# Reviewing a minibinder interface on a response regulator receiver protein

A methionine sat in the middle of the binding site, on a target helix where it formed a hydrophobic patch with a proline and neighbouring isoleucines. Polar and charged residues bordered the patch. The target was a response regulator receiver protein from Alphaproteobacteria, and the binder was a helical, 78-residue minibinder.

Target sequence: MSGARVLLVEDEPIIAMNIEQLCREHGAADVMTVASFEALVPDILDAGKISTAILDIRLSDQWTDDFARLLQDRRIPFIFATGYAAGHQVFEPFAGIRIVEKPYNENDLIEALAAVWSGSLDPA

Starting binder sequence: PLHEYRRARRLMAKIAAGKASKRDIEEFRQALKVVVEALGEPFHFLEEPIRALYNPTEETKARYLEFLDYLEKKIENQ

A model of the two together, with the target as the first chain:
Amino acid sequence: MSGARVLLVEDEPIIAMNIEQLCREHGAADVMTVASFEALVPDILDAGKISTAILDIRLSDQWTDDFARLLQDRRIPFIFATGYAAGHQVFEPFAGIRIVEKPYNENDLIEALAAVWSGSLDPA
Amino acid sequence: PLHEYRRARRLMAKIAAGKASKRDIEEFRQALKVVVEALGEPFHFLEEPIRALYNPTEETKARYLEFLDYLEKKIENQ
């Protein structure tokens, strides 16, 4: 995912460090990590020039579904990476969005992100 | 885990200064493993981040210092 500017919404620092490094090794230009719900605000998308995202549906006791809808409205490709089952009702508004369930294989996570990133690029 | 945390912090300072050998990085890994496992955290997630320490960018160095600050707070809250 060469040149991608990744937003990572993850409140567990060890998991965040792992995903950040995986993204960089797979060509991400930058990774911006948000670990708290109060920092998860729309302005970060423009400030970080965010082009793709990995979003946990639950952050610090809060649902991030409103932010996921903002990503859809902005046409920013993203995946969910979450401890909630893909069949959970919170995901009902997000048909077609890839959900990677915890615990996951790290390669499966990065492959899912790379797929949505490459799928968002206009083919020649 | 405080003793091993302090050892990890000293080794990270050496890594950040560009003075660390490969042995120093392995010792950092071993010290960090003890701390992380004592806190009940999944150390295997750090294998990729540790590999970056063999040729660290300034971003990598800063990220590890933030992470060590997080671990210190977790230890204090034990």
């Amino acid at each position: 995912m060469s040149g991608a500017r990744v937003l990572l919404v993850e409140d567990e620092p060890i998991i965040a460090m792992n995903i950040e490094q995986l993204c960089r090794e797979h060509g991400a230009a930058d990774v911006m990590t948000v670990a708290s719900f109060e920092a998860l605000v729309p302005d970060i998308l423009d400030a970080g020039k965010i082009s793709t995202a990995i979003l946990d549906i639950r952050l610090s006791d809060q649902w991030t579904d409103d932010f996921a809808r903002l990503l859809q409205d902005r046409r920013i490709p993203f995946i969910f990476a979450t401890g909630y089952a893909a069949g959970h009702q919170v995901f009902e508004p997000f048909a077609g969005i890839r959900i990677v369930e915890k615990p996951y294989n790290e390669n499966d996570l990065i492959e899912a992100l790379a797929a949505v990133w490459s799928g968002s690029l206009d083919p020649a | 885990p405080l003793h091993e945390y302090r050892r990890a912090r000293r080794l990270m300072a050496k890594i950040a200064a560009g003075k660390a050998s490969k042995r120093d990085i392995e010792e950092f890994r071993q010290a960090l493993k003890v701390v992380v496992e004592a806190l009940g955290e999944p150390f295997h997630f750090l294998e990729e981040p540790i590999r970056a320490l063999y040729n660290p960018t300034e971003e990598t160095k800063a990220r590890y210092l933030e992470f060590l600050d997080y671990l210190e707070k977790k230890i204090e809250n034990q």

All structures and binding changes described here were computational predictions, not experimental observations.

In the starting model, binder helix 3 laid F45, L46, E48 and P49 along the target from I14 to L22. Binder helix 4 surrounded target M17 with R63, Y64 and F67, and reached target P13 with F67 and Y70. Salt bridges joined binder E59 to target R24 and binder R63 to target E20. Each candidate was built from, and compared with, the working design, meaning the best one so far. All substitutions were in the binder.

## 1. E41N and E59Y

Predicted affinity fell with E41N and E59Y. Binder loop residue E41 had touched target I14 near the like-charged E12, while E59 had paired with target R24 near D30. Neutral side chains removed both possible repulsions but also the salt bridge, which may have mattered more. The candidate could not be placed reliably on the target.

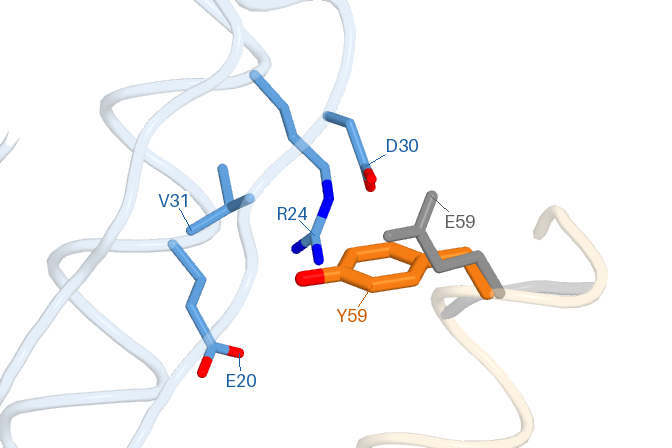
E59Y is overlaid on the earlier pose near target E20, R24 and D30, with the old side chain gray, the new one orange and target residues blue. Each close-up shows one of several predicted models, with close polar atoms joined by dashes; the discussion ignores those that don't recur across predictions.

## 2. E41Q, L46M and F67D

The combination of E41Q, L46M and F67D was predicted to be severely damaging. Binder L46 and F67 had both covered target I14 and M17, and no dependable binding arrangement remained. Burying a charged aspartate against that patch seemed the likeliest cost, although the other substitutions could have contributed.

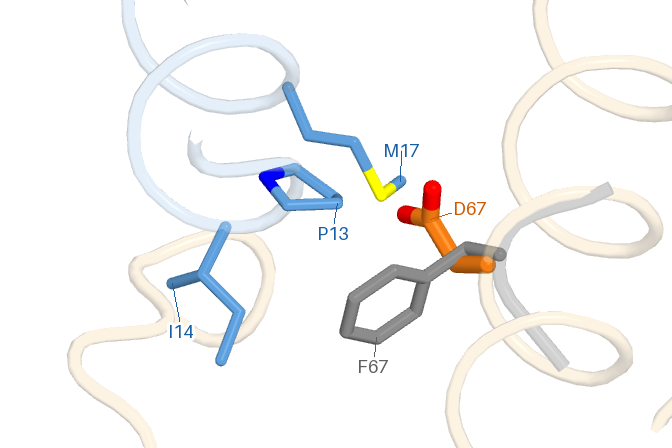
F67D is superimposed on the earlier pose beside target P13, I14 and M17.

## 3. F45I, E48L and F67L

With F45I, E48L and F67L, predicted affinity fell sharply. Binder F45 had rested against target I14, I15 and N18, E48 against Q21 and L22, and F67 against the hydrophobic patch. All the replacements were nonpolar, so hydrophobicity alone appeared insufficient. The modelled complex was too uncertain to show which fitted poorly.

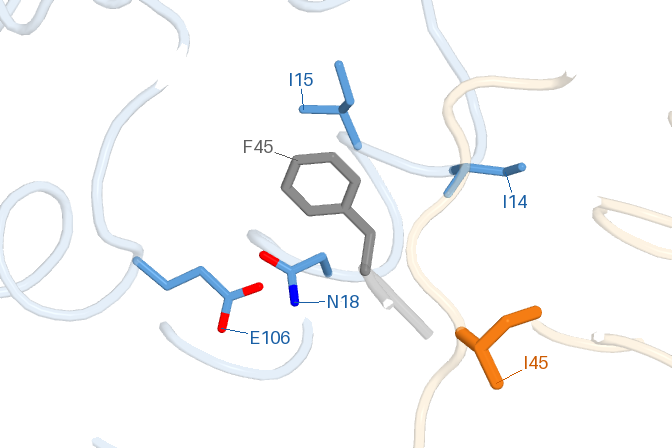
F45I is laid onto the earlier pose among target I14, I15, N18 and E106.

## 4. L46F and E59D

L46F with E59D was predicted to be very damaging. A phenyl ring may have crowded the space binder L46 filled against target I14 and M17, and the shorter aspartate may have struggled to reach target R24. Without a trustworthy pose, neither idea could be checked.

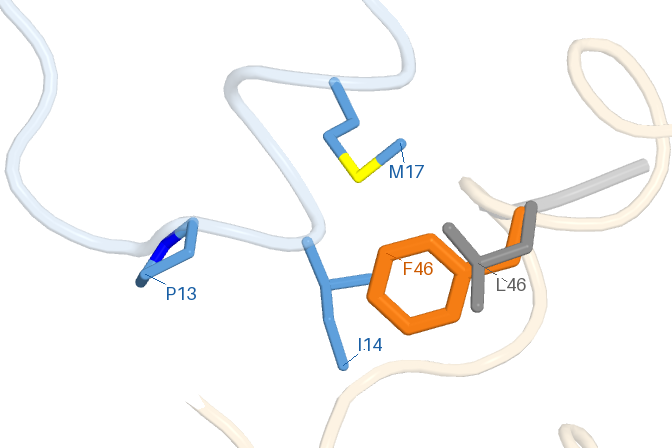
L46F is overlaid on the earlier pose next to target P13, I14 and M17.

## 5. Y64I and Y70F

Predicted affinity fell steeply after Y64I and Y70F. These helix 4 tyrosines had contacted target M17 and P13, respectively. The candidate gave up a ring at position 64 and both hydroxyls, but its placement was unresolved and the old contacts did not explain so large a loss.

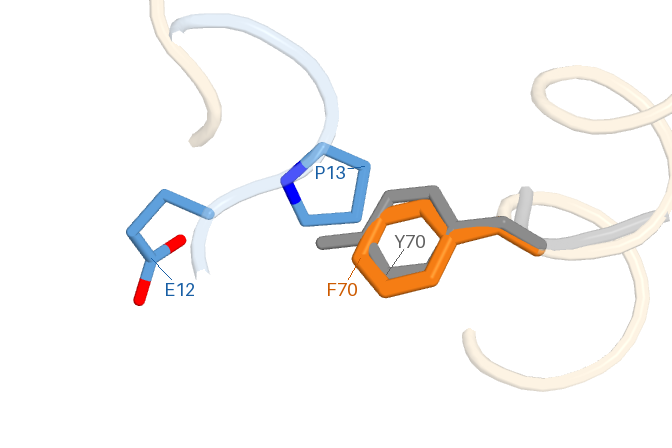
Y70F is shown on the earlier pose with target E12 and P13.

## 6. F45L and F67L

F45L with F67L was predicted to be advantageous, and this candidate became the working design. Binder L45 kept the contacts with target I14, I15 and N18, including the backbone hydrogen bond to N18. Binder L67 held target I14 and M17 but no longer reached P13. Elsewhere, binder E48 and R63 lost their packing against target Q21 and E20, respectively.

No contact was added, so the gain may have reflected an easier fit of the smaller side chains. F67L had also appeared in candidate 3, which pointed to F45I or E48L as the trouble there.

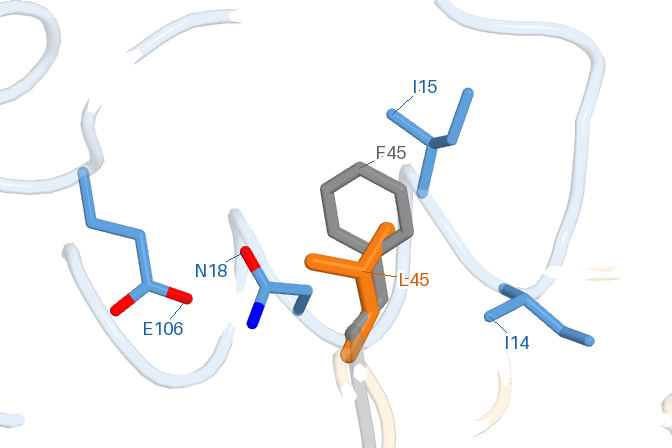
F45L is shown with target I14, I15, N18 and E106.

## 7. L45V, Y64F and Y70R

L45V, Y64F and Y70R brought a large fall in predicted affinity, and no clear binding mode emerged. Valine is shorter than leucine and less favourable in a helix, so it may have fitted poorly against target I14, I15 and N18. Arginine also put a charge where a ring had met target P13. The effect of Y64F could not be separated.

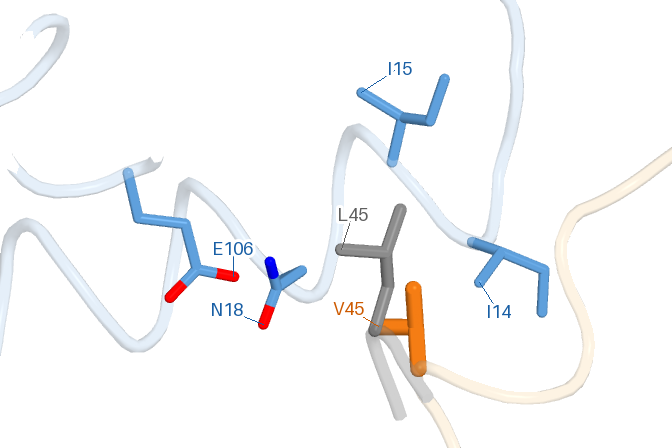
L45V appears beside target I14, I15, N18 and E106.

## 8. E41P and L45H

The pair E41P and L45H was predicted to be highly damaging. Proline could have constrained the binder loop beside target I14, while histidine brought a polar ring to target I14 and I15. Both explanations rested on the old contacts, because the new ones could not be assigned.

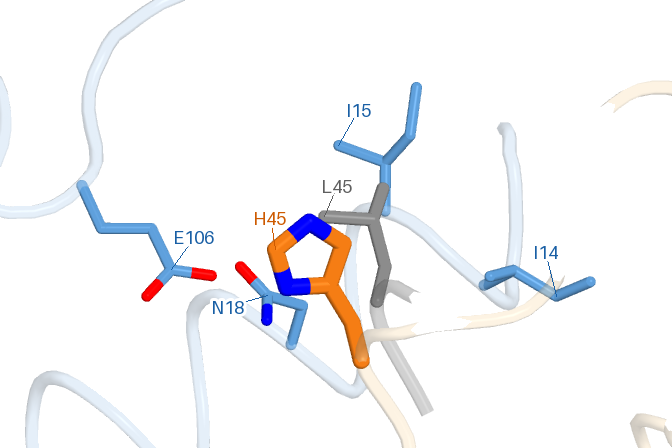
L45H is superimposed on the earlier pose near target I14, I15, N18 and E106.

## 9. L45M and L46F

Under L45M and L46F, predicted affinity fell far below that of the working design. The adjacent leucines had together covered target I14, I15, M17 and N18, and their replacements gave no settled pose. This second loss involving L46F strengthened the suspicion that a ring did not suit position 46.

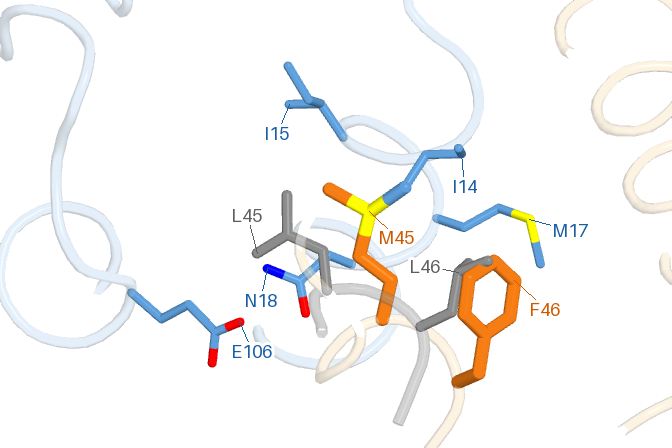
L45M and L46F are drawn with target I14, I15, M17 and N18.

## 10. L46V, L67M and Y70W

Combining L46V, L67M and Y70W was predicted to do heavy damage. Two binder leucines that shared target I14 and M17 were changed at once, one shortened and one made more flexible, while a bulkier ring replaced the tyrosine at target P13. The fit over the patch was plausibly disrupted, though the model was too uncertain to show how.

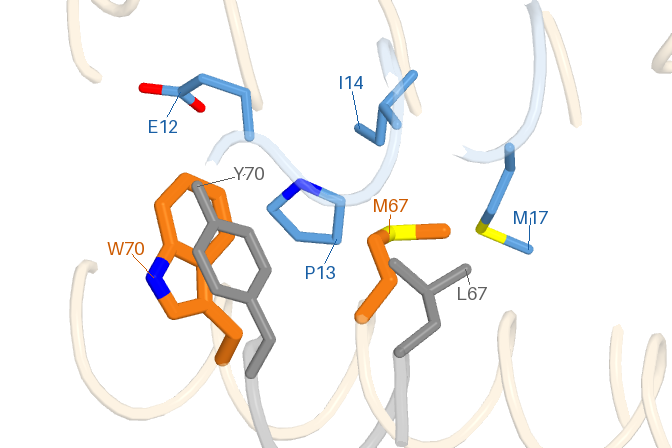
L67M and Y70W are shown near target E12, P13, I14 and M17.

## 11. L45Y and E48R

Predicted affinity rose sharply with L45Y and E48R, and both were carried forward. Binder E48 had sat close to the like-charged target E25. R48 instead formed salt bridges with target E25 and E106 and lay along Q21 and L22. Binder Y45 kept the leucine's contacts and added target Y104, while binder P49 lost touch with Q21.

Turning a repulsion into an attraction was a persuasive explanation, but the tyrosine's extra reach could also have helped.

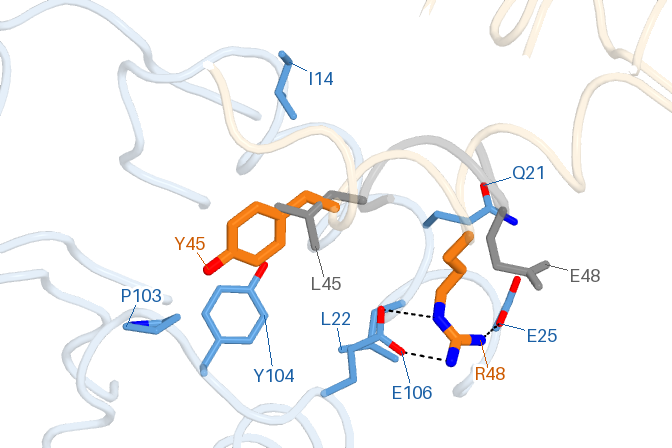
L45Y and E48R are shown with target I14, Q21, L22, E25, Y104 and E106.

## 12. Y45F, L46V and P49V

Y45F, L46V and P49V were predicted to be strongly damaging, leaving no credible placement on the target. Phenylalanine had served at position 45 in the starting design, so suspicion fell more on the valines. One shortened the side chain facing target I14 and M17. The other replaced a proline that had met target M17 and N18 and may have shaped binder helix 3.

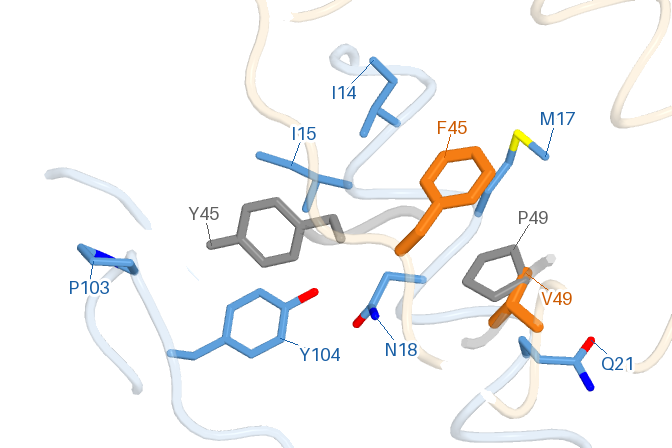
Y45F and P49V are overlaid on the earlier pose near target I14, M17, N18 and Y104.

## 13. L46I and Y70L

After L46I and Y70L, predicted affinity fell substantially. Binder I46 still touched target I14 and M17, and L70 still touched P13, so the contacts did not explain the result. The altered branching at position 46 or the missing ring at 70 may have worsened the fit with the same partners.

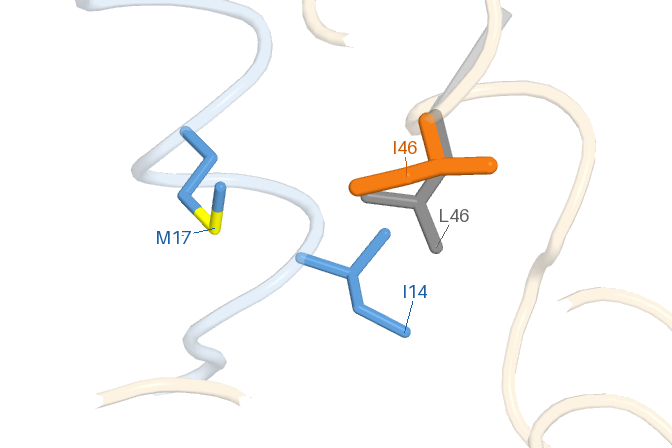
L46I is drawn against target I14 and M17.

## 14. Y45N and P49L

A large fall in predicted affinity followed Y45N and P49L. Binder N45 only grazed target N18, giving up I14, I15, Y104 and the backbone hydrogen bond. L49 kept the proline's partners, but binder L46 came away from target I14 and M17, and E41 from I14. New contacts from binder P42 and F43 suggested a shifted interface that did not make up for the lost central packing.

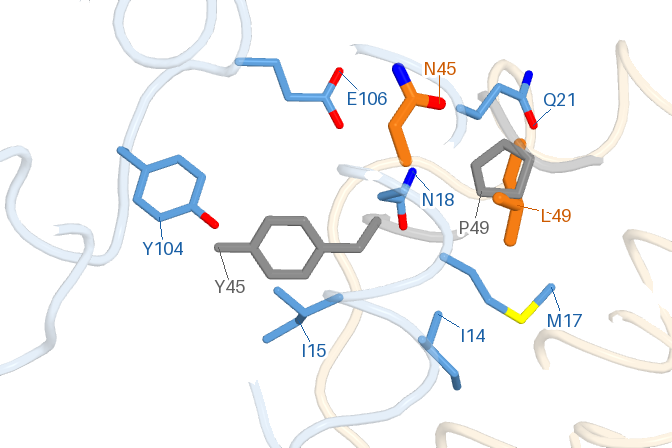
Y45N and P49L appear with target I14, I15, M17, N18 and Y104.

## 15. V36A, Y45L and Y64F

Predicted affinity rose with V36A, Y45L and Y64F, and all three entered the working design. On binder helix 2, A36 lost the valine's contact with target I14. Binder L45 released I14 and Y104 but kept I15, N18 and the backbone hydrogen bond, and F64 stayed against target M17. Binder P42 now met I14, and R48 kept both salt bridges despite losing its packing against E106.

The contacts did not readily explain the gain, although the loop may have settled better over I14. The result did suggest that reaching target Y104 was dispensable.

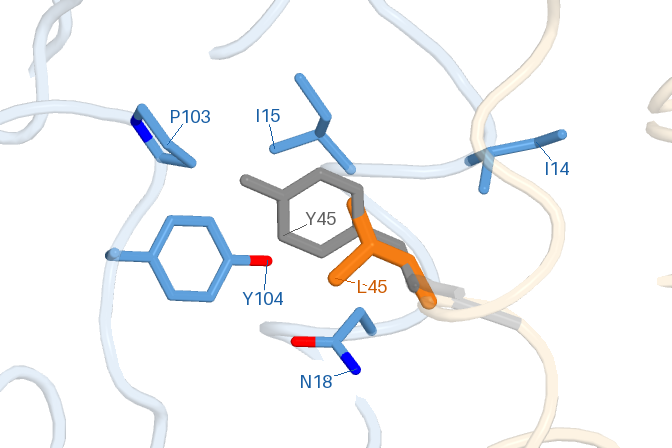
Y45L is shown beside target I14, I15, N18 and Y104.

## 16. E41F, L45V and R48Y

Together, E41F, L45V and R48Y were predicted to be severely damaging. Binder Y48 offered target E25 a hydrogen bond in place of the salt bridges to E25 and E106, probably a poor exchange. Binder V45 traded target I15 for I14, while L46 lost M17 and P42 lost I14. Contacts from binder F41 to target E12 and I14, and a new hydrogen bond from Y70 to E12, did not compensate.

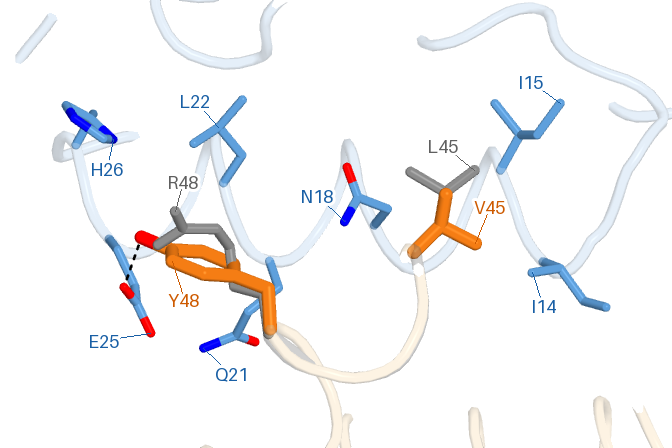
R48Y and L45V are drawn with target I14, I15, N18, Q21, L22 and E25.

## 17. P42K and L46T

Predicted affinity fell steeply with P42K and L46T. Binder K42 made no lasting contact where proline had touched target I14. T46 left I14 and M17 for target N18 and E106, hydrogen bonding to N18, while binder L45 moved from I15 and N18 to I14. The segment appeared to have slipped along the target, perhaps because a small polar residue could not hold the leucine's place.

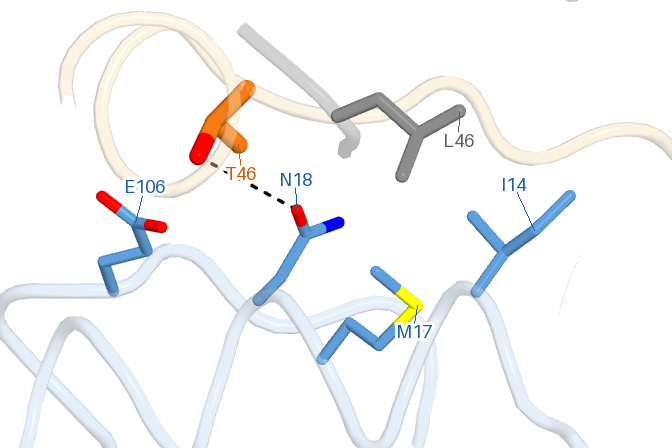
L46T appears among target I14, M17, N18 and E106.

## 18. R48K and R63I

R48K with R63I was predicted to be very damaging. Binder K48 kept the salt bridge to target E25, but lost the one to E106 and the contact with Q21. Binder I63 still touched target M17 but could not pair with E20. Weaker charge pairing was the likely cause, since lysine lacks arginine's broad guanidinium group and isoleucine is uncharged, but neither substitution was tested alone.

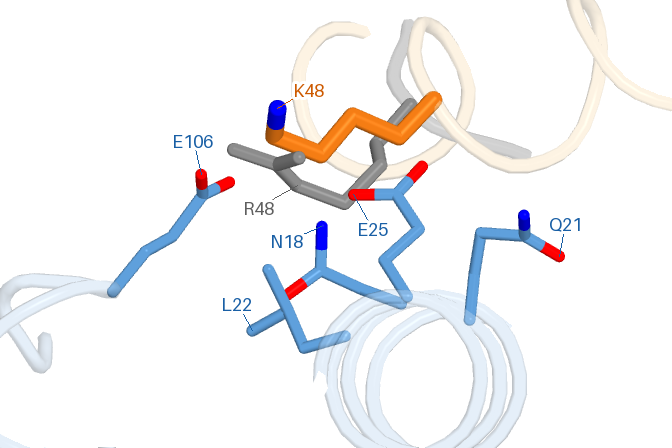
R48K is shown near target Q21, L22, E25 and E106.

## 19. R48S and F64L

With R48S and F64L, predicted affinity fell by a wide margin. Binder S48 made only a hydrogen bond to target E25, forfeiting the arginine's packing and salt bridges, which probably explained much of the loss. Binder L64 still met target M17, but L46 lost M17 and P49 lost N18. New contacts from binder L45 to target I14 and from P49 to Q21 did not offset this.

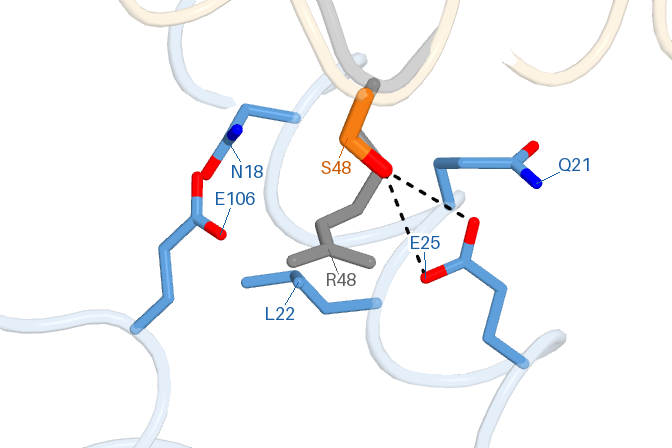
R48S is drawn beside target Q21, L22, E25 and E106.

## The best design and what the target favoured

Candidate 15 was the best overall, with predicted affinity far above that of the start and a confidently modelled interface. It differed from the start by V36A, F45L, E48R, Y64F and F67L.

Final binder sequence: PLHEYRRARRLMAKIAAGKASKRDIEEFRQALKVVAEALGEPFHLLERPIRALYNPTEETKARFLELLDYLEKKIENQ

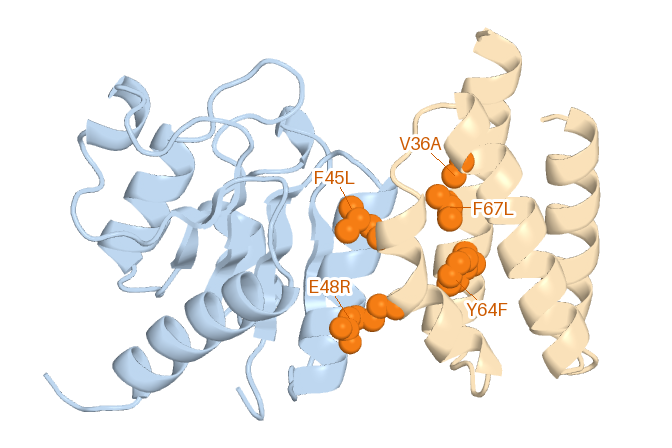
The whole final complex is shown with the target pale blue, the binder pale orange and the side chains that differ from the start as orange spheres.

Every candidate combined substitutions, so preferences at single positions remained inferences. The predictions favoured closely fitted hydrophobic cover for target I14 and M17, supplied by binder L46 and L67 with support from P42, P49 and an aromatic residue at 64. Binder position 45 did best as leucine or tyrosine, lying against target I15 and N18 with a backbone hydrogen bond to N18.

Around that core, the predictions favoured complementary charge: binder R48 reaching target E25 and E106, R63 paired with E20, and E59 paired with R24. They disfavoured candidates with isoleucine, valine, histidine, methionine or asparagine at position 45, and all those that replaced binder E41, P49 or Y70. The clearest things to avoid were giving up the arginine at 48, putting a charge into the hydrophobic patch, and replacing L46, even with a close chemical relative.